The target is an immunoglobulin domain-containing protein from Butyricimonas faecalis.

Target sequence: MLVIISLLFTGFTSKEEKRLDIPLMLTDMLQQNLPPKILSATPLSLEIVIKEGDRATFSITFEKAEAGAKVSVTREGGSLGENCIYSSNESSVNVTIINTRMEDAGRYVITLTNKYGSTSILFSVYVAPDFTISE

Starting nanobody, numbered sequentially along its chain: QVKLEESGGGLVQAGRSLRLSCAASEHFSSLNVMGWFRQAPGKERESVAVINARYGLTSYADSVKGRFTISRDNAKKTLYLQMNSLKPEDTAVYYCAALYLGQKKFSSWGQGTQVTVSS

Predicted structure:
């Protein structure tokens, strides 16, 4: 057992570098390192209905982490238009589509990525023609 | 259209707890948002707590944050509201409601359950 223990726990000999990998792996398991966690979304329905020409906005908050998270905003089946602007900080993402057009309707995905994985949330944008005037 | 039936209301002393239940007639998979609303005498009906069906994200009225918790059991098709540290100002009729995918307004409502909080 001492020889087997030395092979697994060779921290008493020149194999301490190999033992450093074991503590790091145990730390990851005990900490339950996880992909980013989304805390809130606005609107909570994840559906935005607006008139052509209007401003569309949607946002999320997410759990603040020491290393942070990489933010990306993408559109299913296409590219973000130049009229789609987003900003983020260590705990939030805000997306705005300015002067919305009919072709801006679609599904928008906010993806948060850290070294343990990715978390995504999907918003659907619906655009109505601007020929309806009612109060 | 989902049928919603609330239960668990009643008379309770301030500082104590109640749990409301809302039984749904169908699985939550076709719903977008579910929630609890309340209406006190002489006041407008207000949102208390809501939950997104797909992602489980929640939102609470400021007056209930930290005291109330919305949750659900998909297998039992039941929505819950755990109400802790109840105050007299929580006295109201509580309604369960559902918002369908693609709709702008909550369109399915229960009949309501009375919650009365006494000093």
């Amino acid at each position: 057992m001492l020889v087997i223990i030395s092979l697994l726990f060779t921290g008493f000999t020149s194999k301490e570098e190999k033992r450093l990998d074991i503590p790091l792996m145990l730390t990851d398991m005990l900490q339950q390192n996880l992909p980013p966690k989304i805390l809130s979304a606005t609107p909570l329905s994840l559906e935005i209905v607006i008139k052509e020409g209007d401003r569309a906005t949607f946002s999320i908050t997410f759990e603040k982490a020491e290393a942070g998270a990489k933010v990306s905003v993408t559109r299913e089946g296409g590219s973000l238009g130049e009229n789609c602007i987003y900003s983020s900080n260590e705990s939030s993402v805000n997306v705005t589509i300015i002067n919305t057009r009919m072709e801006d309707a679609g599904r928008y995905v906010i993806t948060l990525t850290n070294k343990y994985g990715s978390t995504s949330i999907l918003f659907s944008v619906y655009v109505a023609p601007d020929f309806t005037i009612s109060e | 259209q989902v049928k919603l039936e609330e239960s668990g209301g009643g008379l309770v002393q301030a500082g104590r707890s109640l749990r409301l239940s809302c039984a749904a007639s169908e699985h939550f998979s076709s719903l977008n948002v579910m929630g609890w609303f309340r209406q006190a005498p002489g006041k407008e009906r207000e949102s208390v707590a809501v939950i997104n069906a797909r992602y489980g994200l929640t939102s609470y009225a400021d007056s209930v944050k930290g005291r109330f918790t919305i949750s659900r059991d998909n297998a039992k098709k039941t929505l819950y509201l755990q109400m802790n540290s109840l105050k007299p100002e929580d006295t109201a009729v509580y309604y369960c409601a559902a918002l369908y995918l693609g709709q702008k307004k909550f369109s399915s409502w229960g009949q309501g359950t009375q919650v009365t909080v006494s000093s």

All structures and binding effects described here are computed, and only experiments could confirm them.

The first variant, N52S+L57G, has greatly reduced predicted binding compared with the starting design. In the binder's CDR2 loop, Asn52 lies against target Leu44 and hydrogen-bonds to its backbone, while Leu57 rests on target Ile38. Serine may be too short to make the same bond, and glycine has no side chain to offer Ile38. The variant cannot be placed reliably on the target, and the loss cannot be assigned to either mutation alone.

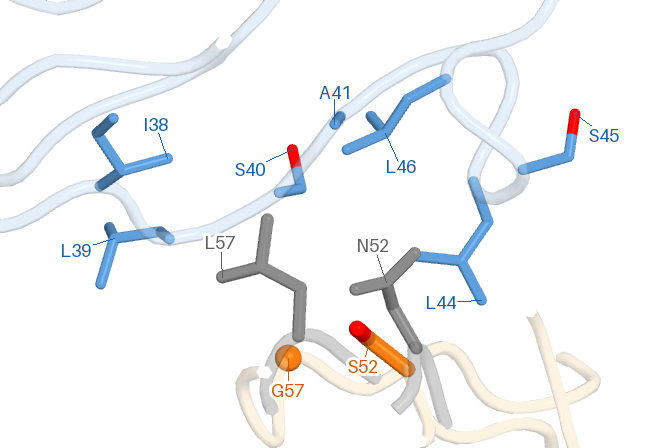
N52S+L57G laid onto the earlier pose near target Ile38 and Leu44, with old side chains in gray, new ones in orange and target residues in blue. Throughout, dashed lines are the polar contacts of just the one model drawn; a bond that most other predictions lack is treated as absent in the text.

With L101Y, computed binding goes up. Leu101, in the binder's CDR3, only grazes target Glu47, whereas tyrosine settles against it. The longer, flatter side chain probably reaches the glutamate more easily, and its polar tip suits a charged neighbor. This variant becomes the running best.

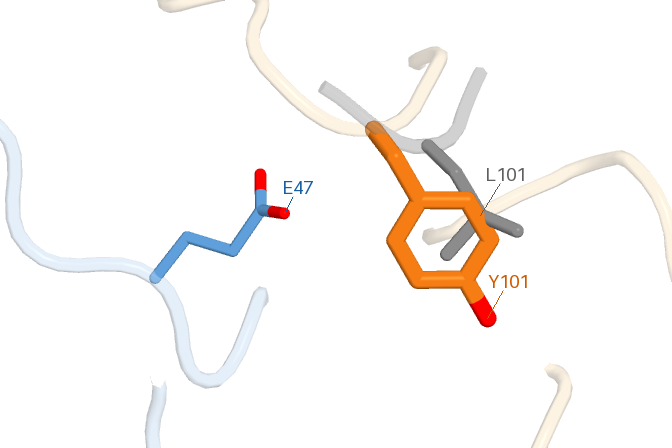
L101Y beside target Glu47.

Adding V33L in CDR1 improves predicted binding again, and the mutation is kept. Both valine and leucine contact target Leu44 and Ser45, so the position gains no new partner. Leucine's extra carbon and longer reach may simply fill the space against this target loop more snugly.

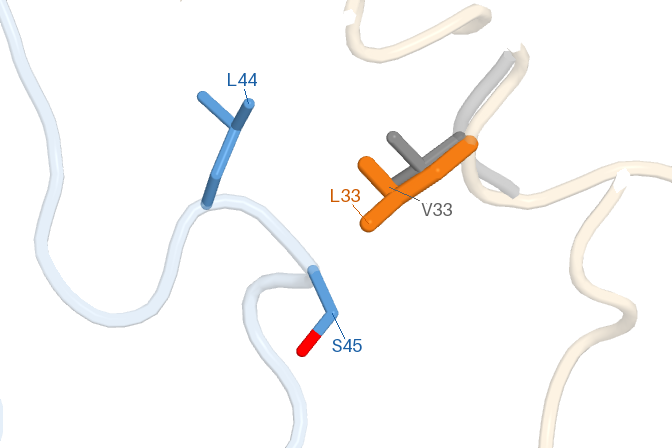
V33L with target Leu44 and Ser45.

N52L sends computed binding sharply down, and no dependable binding orientation emerges. Leucine is close to asparagine in size, but it lacks the amide that can hydrogen-bond to the backbone of target Leu44. The result suggests that a hydrophobic target residue can still need a polar partner for its main chain.

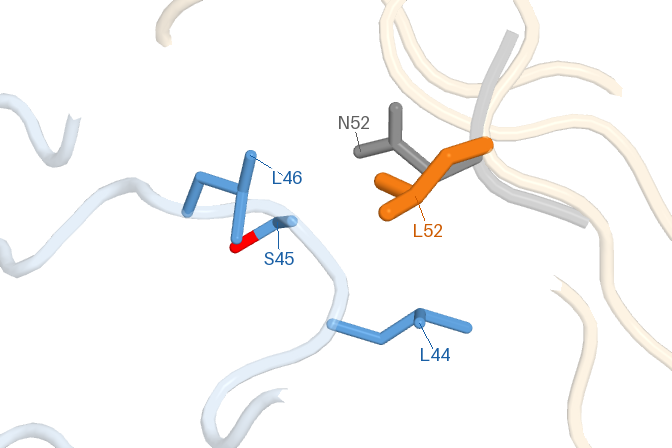
N52L superimposed on the earlier pose, with target Leu44, Ser45 and Leu46.

For L33F+G102A, predicted binding is much reduced. In the running best, binder Leu33 fits against target Leu44 and Ser45, and the backbone of binder Gly102 hydrogen-bonds to target Glu47. The variant's own contacts are too uncertain to read. Phenylalanine could crowd the target loop, alanine could disturb a backbone shape that glycine permits, or both could contribute.

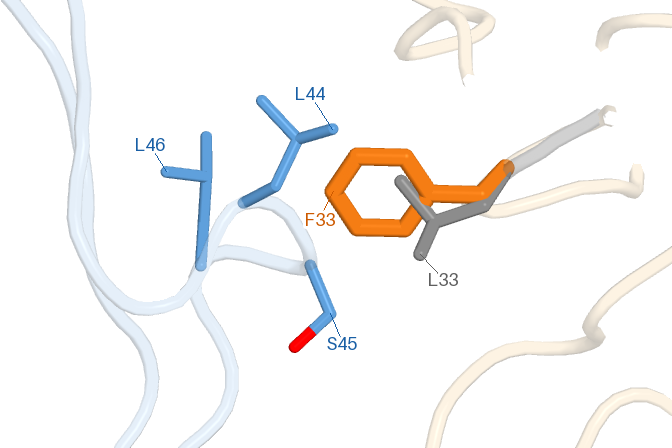
L33F laid onto the earlier pose beside target Leu44, Ser45 and Leu46.

A53I+S59E raises computed binding, and both CDR2 mutations pass into the running best. Binder position 53 makes no lasting contact with the target as either alanine or isoleucine. At position 59, serine hardly reaches target Leu44, while glutamate lies against it, plausibly using the nonpolar stem of its side chain. That added cover may explain the gain, although an indirect contribution from Ile53 cannot be excluded.

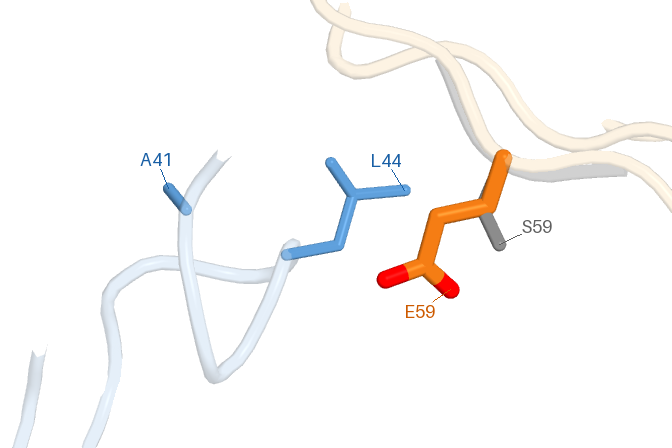
S59E near target Ala41 and Leu44.

K104M leaves predicted binding essentially unchanged and is not adopted. Lys104 of the binder's CDR3 leans on target Val49, which methionine only brushes. Since loosening this contact and removing the charge have little net effect, the position seems to be a minor contributor.

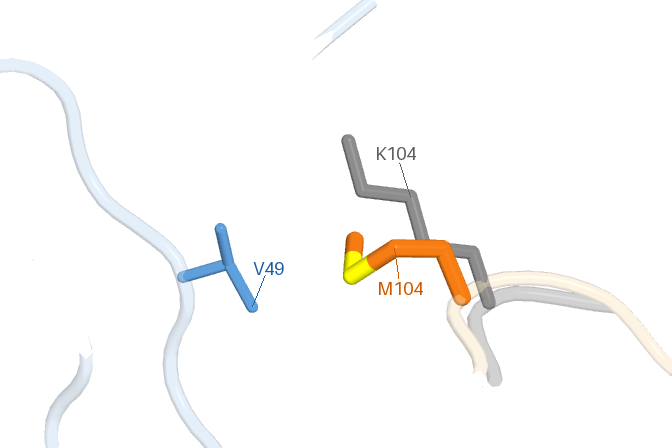
K104M next to target Val49.

Computed binding also holds about level with Q103K, so the binder keeps Gln103. Glutamine and lysine both make only glancing contact with target Glu47. A positive charge near a glutamate might look attractive, but the lysine apparently does not engage it closely enough to form a useful ion pair.

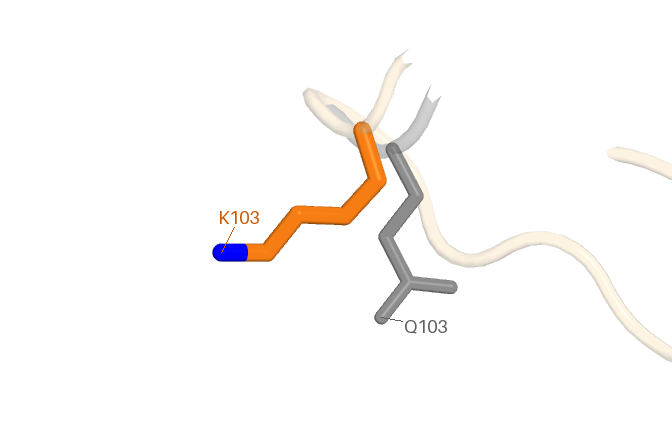
Q103K, with no target residue near enough to be drawn.

L33G brings a large reduction in predicted binding. Glycine gives up the contacts that binder Leu33 makes with target Leu44 and Ser45, and binder Glu59 loses its hold on Leu44 as well. This second loss suggests that Leu33 helps seat the target loop where other binder residues can reach it.

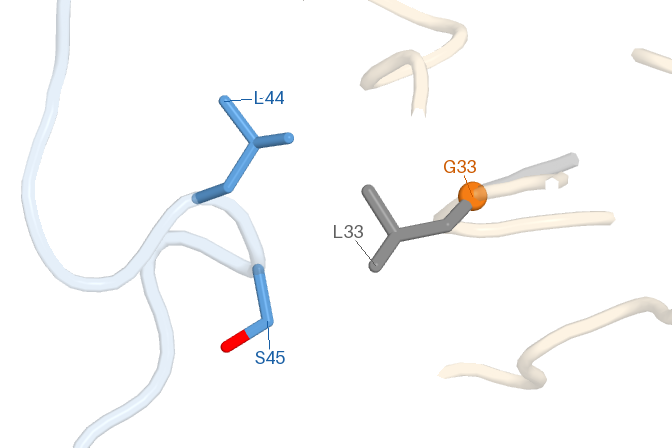
L33G with target Leu44 and Ser45.

With Y55K+L57V, computed binding goes down steeply, and the model finds no convincing arrangement of the complex. Binder Tyr55 normally sits against target Leu46 and Ile121 and hydrogen-bonds to the backbone of Leu122. A flexible, charged lysine is probably a poor substitute on that nonpolar surface, and valine at binder position 57 may fall short of target Ile38. Their separate effects are unresolved.

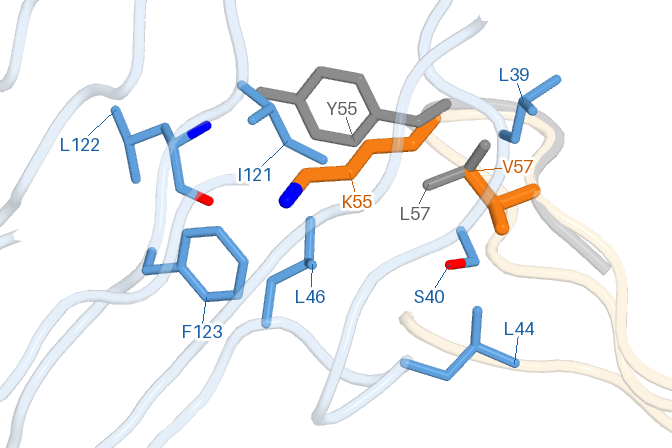
Y55K+L57V superimposed on the earlier pose, with target residues including Leu46, Ile121 and Leu122.

V50L makes no appreciable difference to predicted binding, and Val50 stays. Either side chain at this CDR2 position contacts target Leu44. The same exchange helps at binder position 33, so the value of an extra carbon appears to depend on the space available around it.

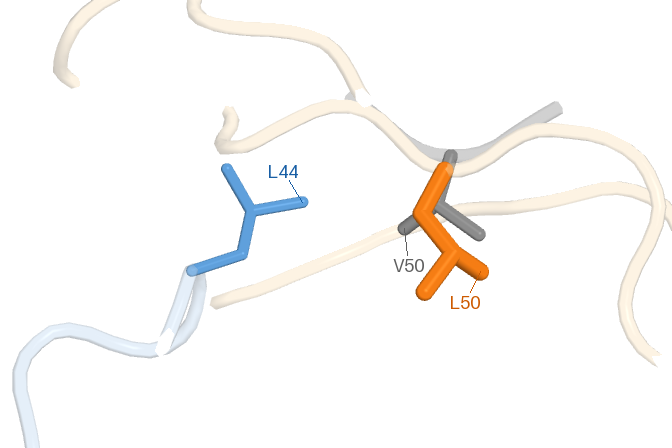
V50L beside target Leu44.

Predicted binding is severely reduced by Y55P+Q103G, and the variant's position on the target becomes uncertain. Proline removes the aromatic ring and hydroxyl of binder Tyr55, whereas glycine removes a side chain that merely skims target Glu47. The old contacts point toward position 55, though glycine could also loosen CDR3.

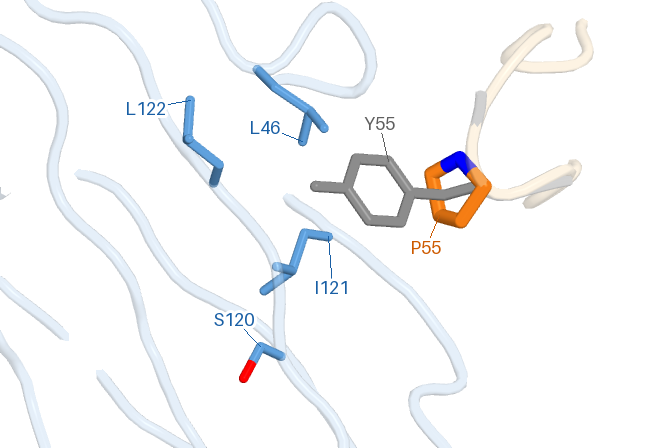
Y55P laid onto the earlier pose near target Leu46, Ile121 and Leu122.

Y55F+K105T lowers computed binding. Binder Phe55 still meets target Ile121, but it loses the contact with Leu46 and the hydrogen bond to the Leu122 backbone. A new hydrogen bond from binder Asn32 to target Glu47 does not make up the difference. Neither lysine nor threonine at binder position 105 steadily touches the target, so the missing tyrosine hydroxyl is the likelier cause, although this variant does not isolate it.

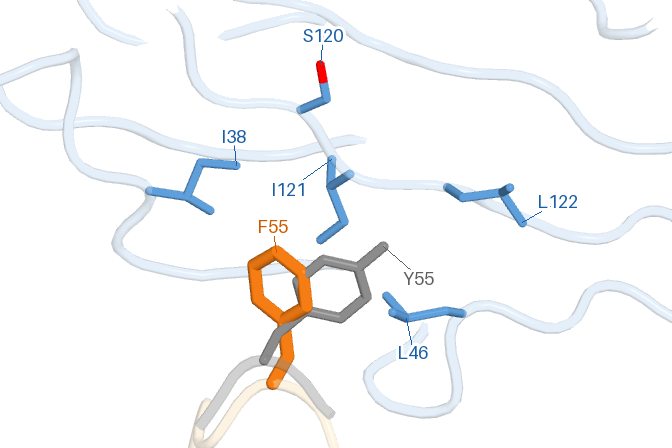
Y55F with target Ile38, Leu46, Ser120, Ile121 and Leu122.

After N52Y, computed binding falls far below that of the running best, with no trustworthy placement of the binder. Tyrosine can form hydrogen bonds, but its hydroxyl sits at the end of a bulky ring. It probably cannot reproduce the close approach of binder Asn52 to the backbone of target Leu44, which seems to require both suitable length and polarity.

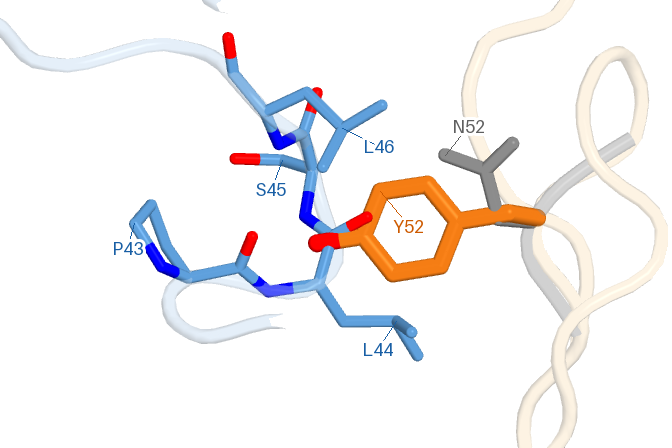
N52Y superimposed on the earlier pose beside target Pro43, Leu44, Ser45 and Leu46.

L57F reduces predicted binding. Binder Leu57 contacts target Ile38, while phenylalanine spreads across Ile38, Leu39, Ser40, Ala41 and Ile121. At the same time, binder Tyr55 loses its hydrogen bond to the backbone of target Leu122. The larger ring may displace its neighbor, gaining surface at the cost of a more valuable directional interaction.

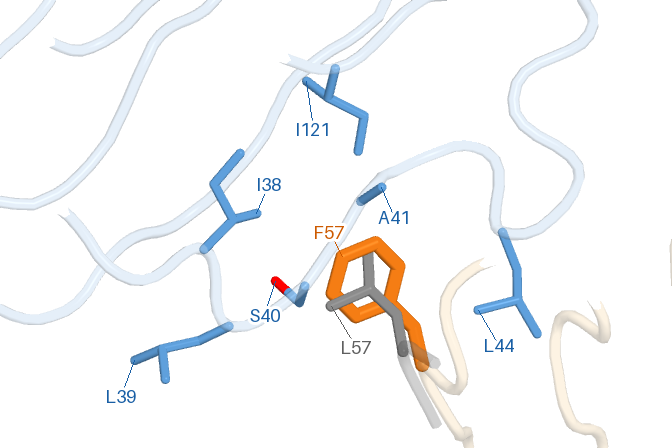
L57F among target Ile38, Leu39, Ser40, Ala41, Leu44 and Ile121.

Y55P on its own drives computed binding a long way down and leaves the bound geometry unresolved. Proline is therefore sufficient for a large loss without Q103G. It presumably forfeits tyrosine's interactions with target Leu46, Ile121 and Leu122, and its constrained backbone may also distort CDR2.

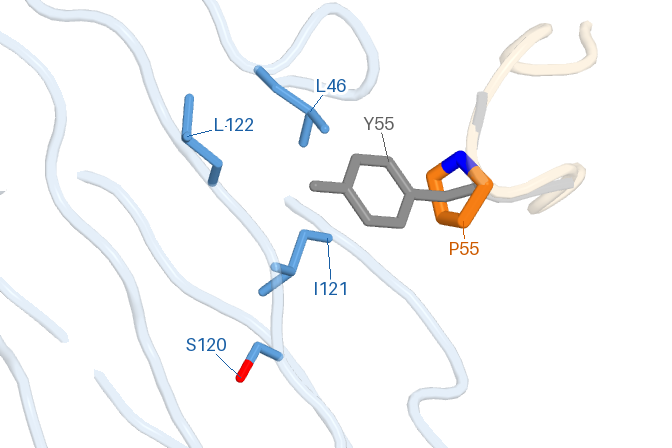
Y55P laid onto the earlier pose with target Leu46, Ser120, Ile121 and Leu122.

With Q103R, predicted binding is about unchanged, and Gln103 is retained. Arginine, like glutamine and lysine at this binder position, scarcely meets target Glu47. Even this longer cation seems unable to turn proximity into a productive interaction.

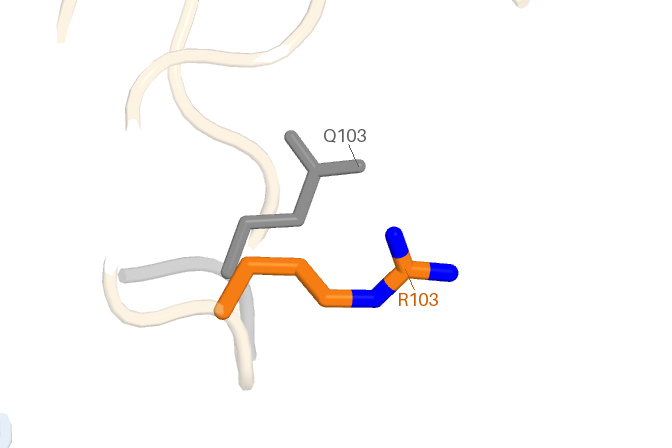
Q103R, with no target residue close enough to appear.

Y101F keeps computed binding roughly steady, so Tyr101 remains. In the running best, this binder tyrosine now makes only light contact with target Glu47, and phenylalanine does the same. The hydroxyl thus appears dispensable here, and such a faint contact does not fully explain the earlier advantage over leucine.

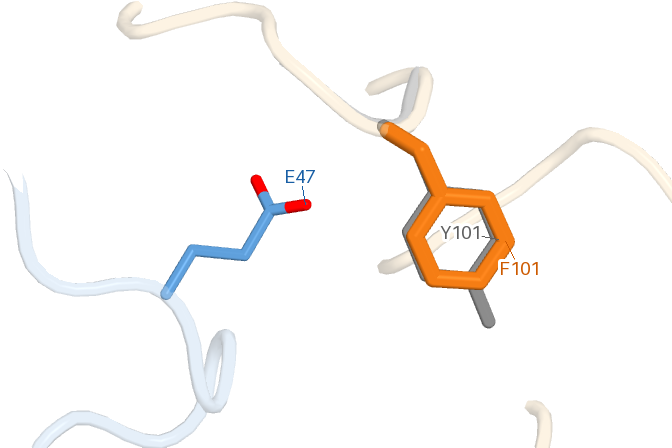
Y101F beside target Glu47.

The best design overall carries V33L+A53I+S59E+L101Y. Its predicted binding is greatly improved over the start, and its interface is modelled with confidence.

Final sequence: QVKLEESGGGLVQAGRSLRLSCAASEHFSSLNLMGWFRQAPGKERESVAVINIRYGLTEYADSVKGRFTISRDNAKKTLYLQMNSLKPEDTAVYYCAALYYGQKKFSSWGQGTQVTVSS

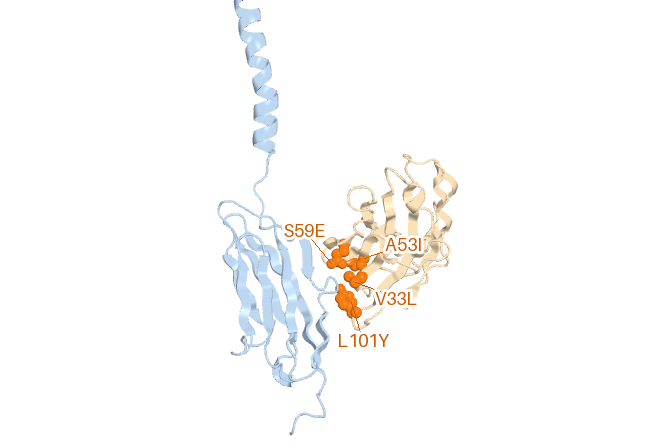
The whole final complex, with the target in pale blue, the binder in pale orange and the side chains changed by V33L+A53I+S59E+L101Y as orange spheres.

The predictions favor a binder that surrounds target Leu44 with moderately sized side chains while hydrogen-bonding to the nearby backbone. Leucine is the preferred residue among those tried at binder position 33, and valine or leucine serves at 50. Glu59 adds further cover, though its benefit is seen only together with Ile53. Binder Asn52 supplies a compact amide for the Leu44 backbone. Binder Asn32 bonds to the backbone of target Ser45 and binder Gly102 to target Glu47, but neither is tested alone.

On the adjoining surface, the predictions favor tyrosine at binder position 55, with its ring against target Leu46 and Ile121 and a hydrogen bond to the Leu122 backbone, accompanied by Leu57 on target Ile38. In CDR3, either tyrosine or phenylalanine suits position 101, while a positive charge at 103 or methionine at 104 offers no computed advantage. The changes to avoid are replacing Asn52 or Tyr55, stripping the side chain from position 33, and enlarging Leu57 to phenylalanine. Shrinking position 57 and adding bulk at 33 or 102 are also suspect, although that evidence comes only from paired mutations.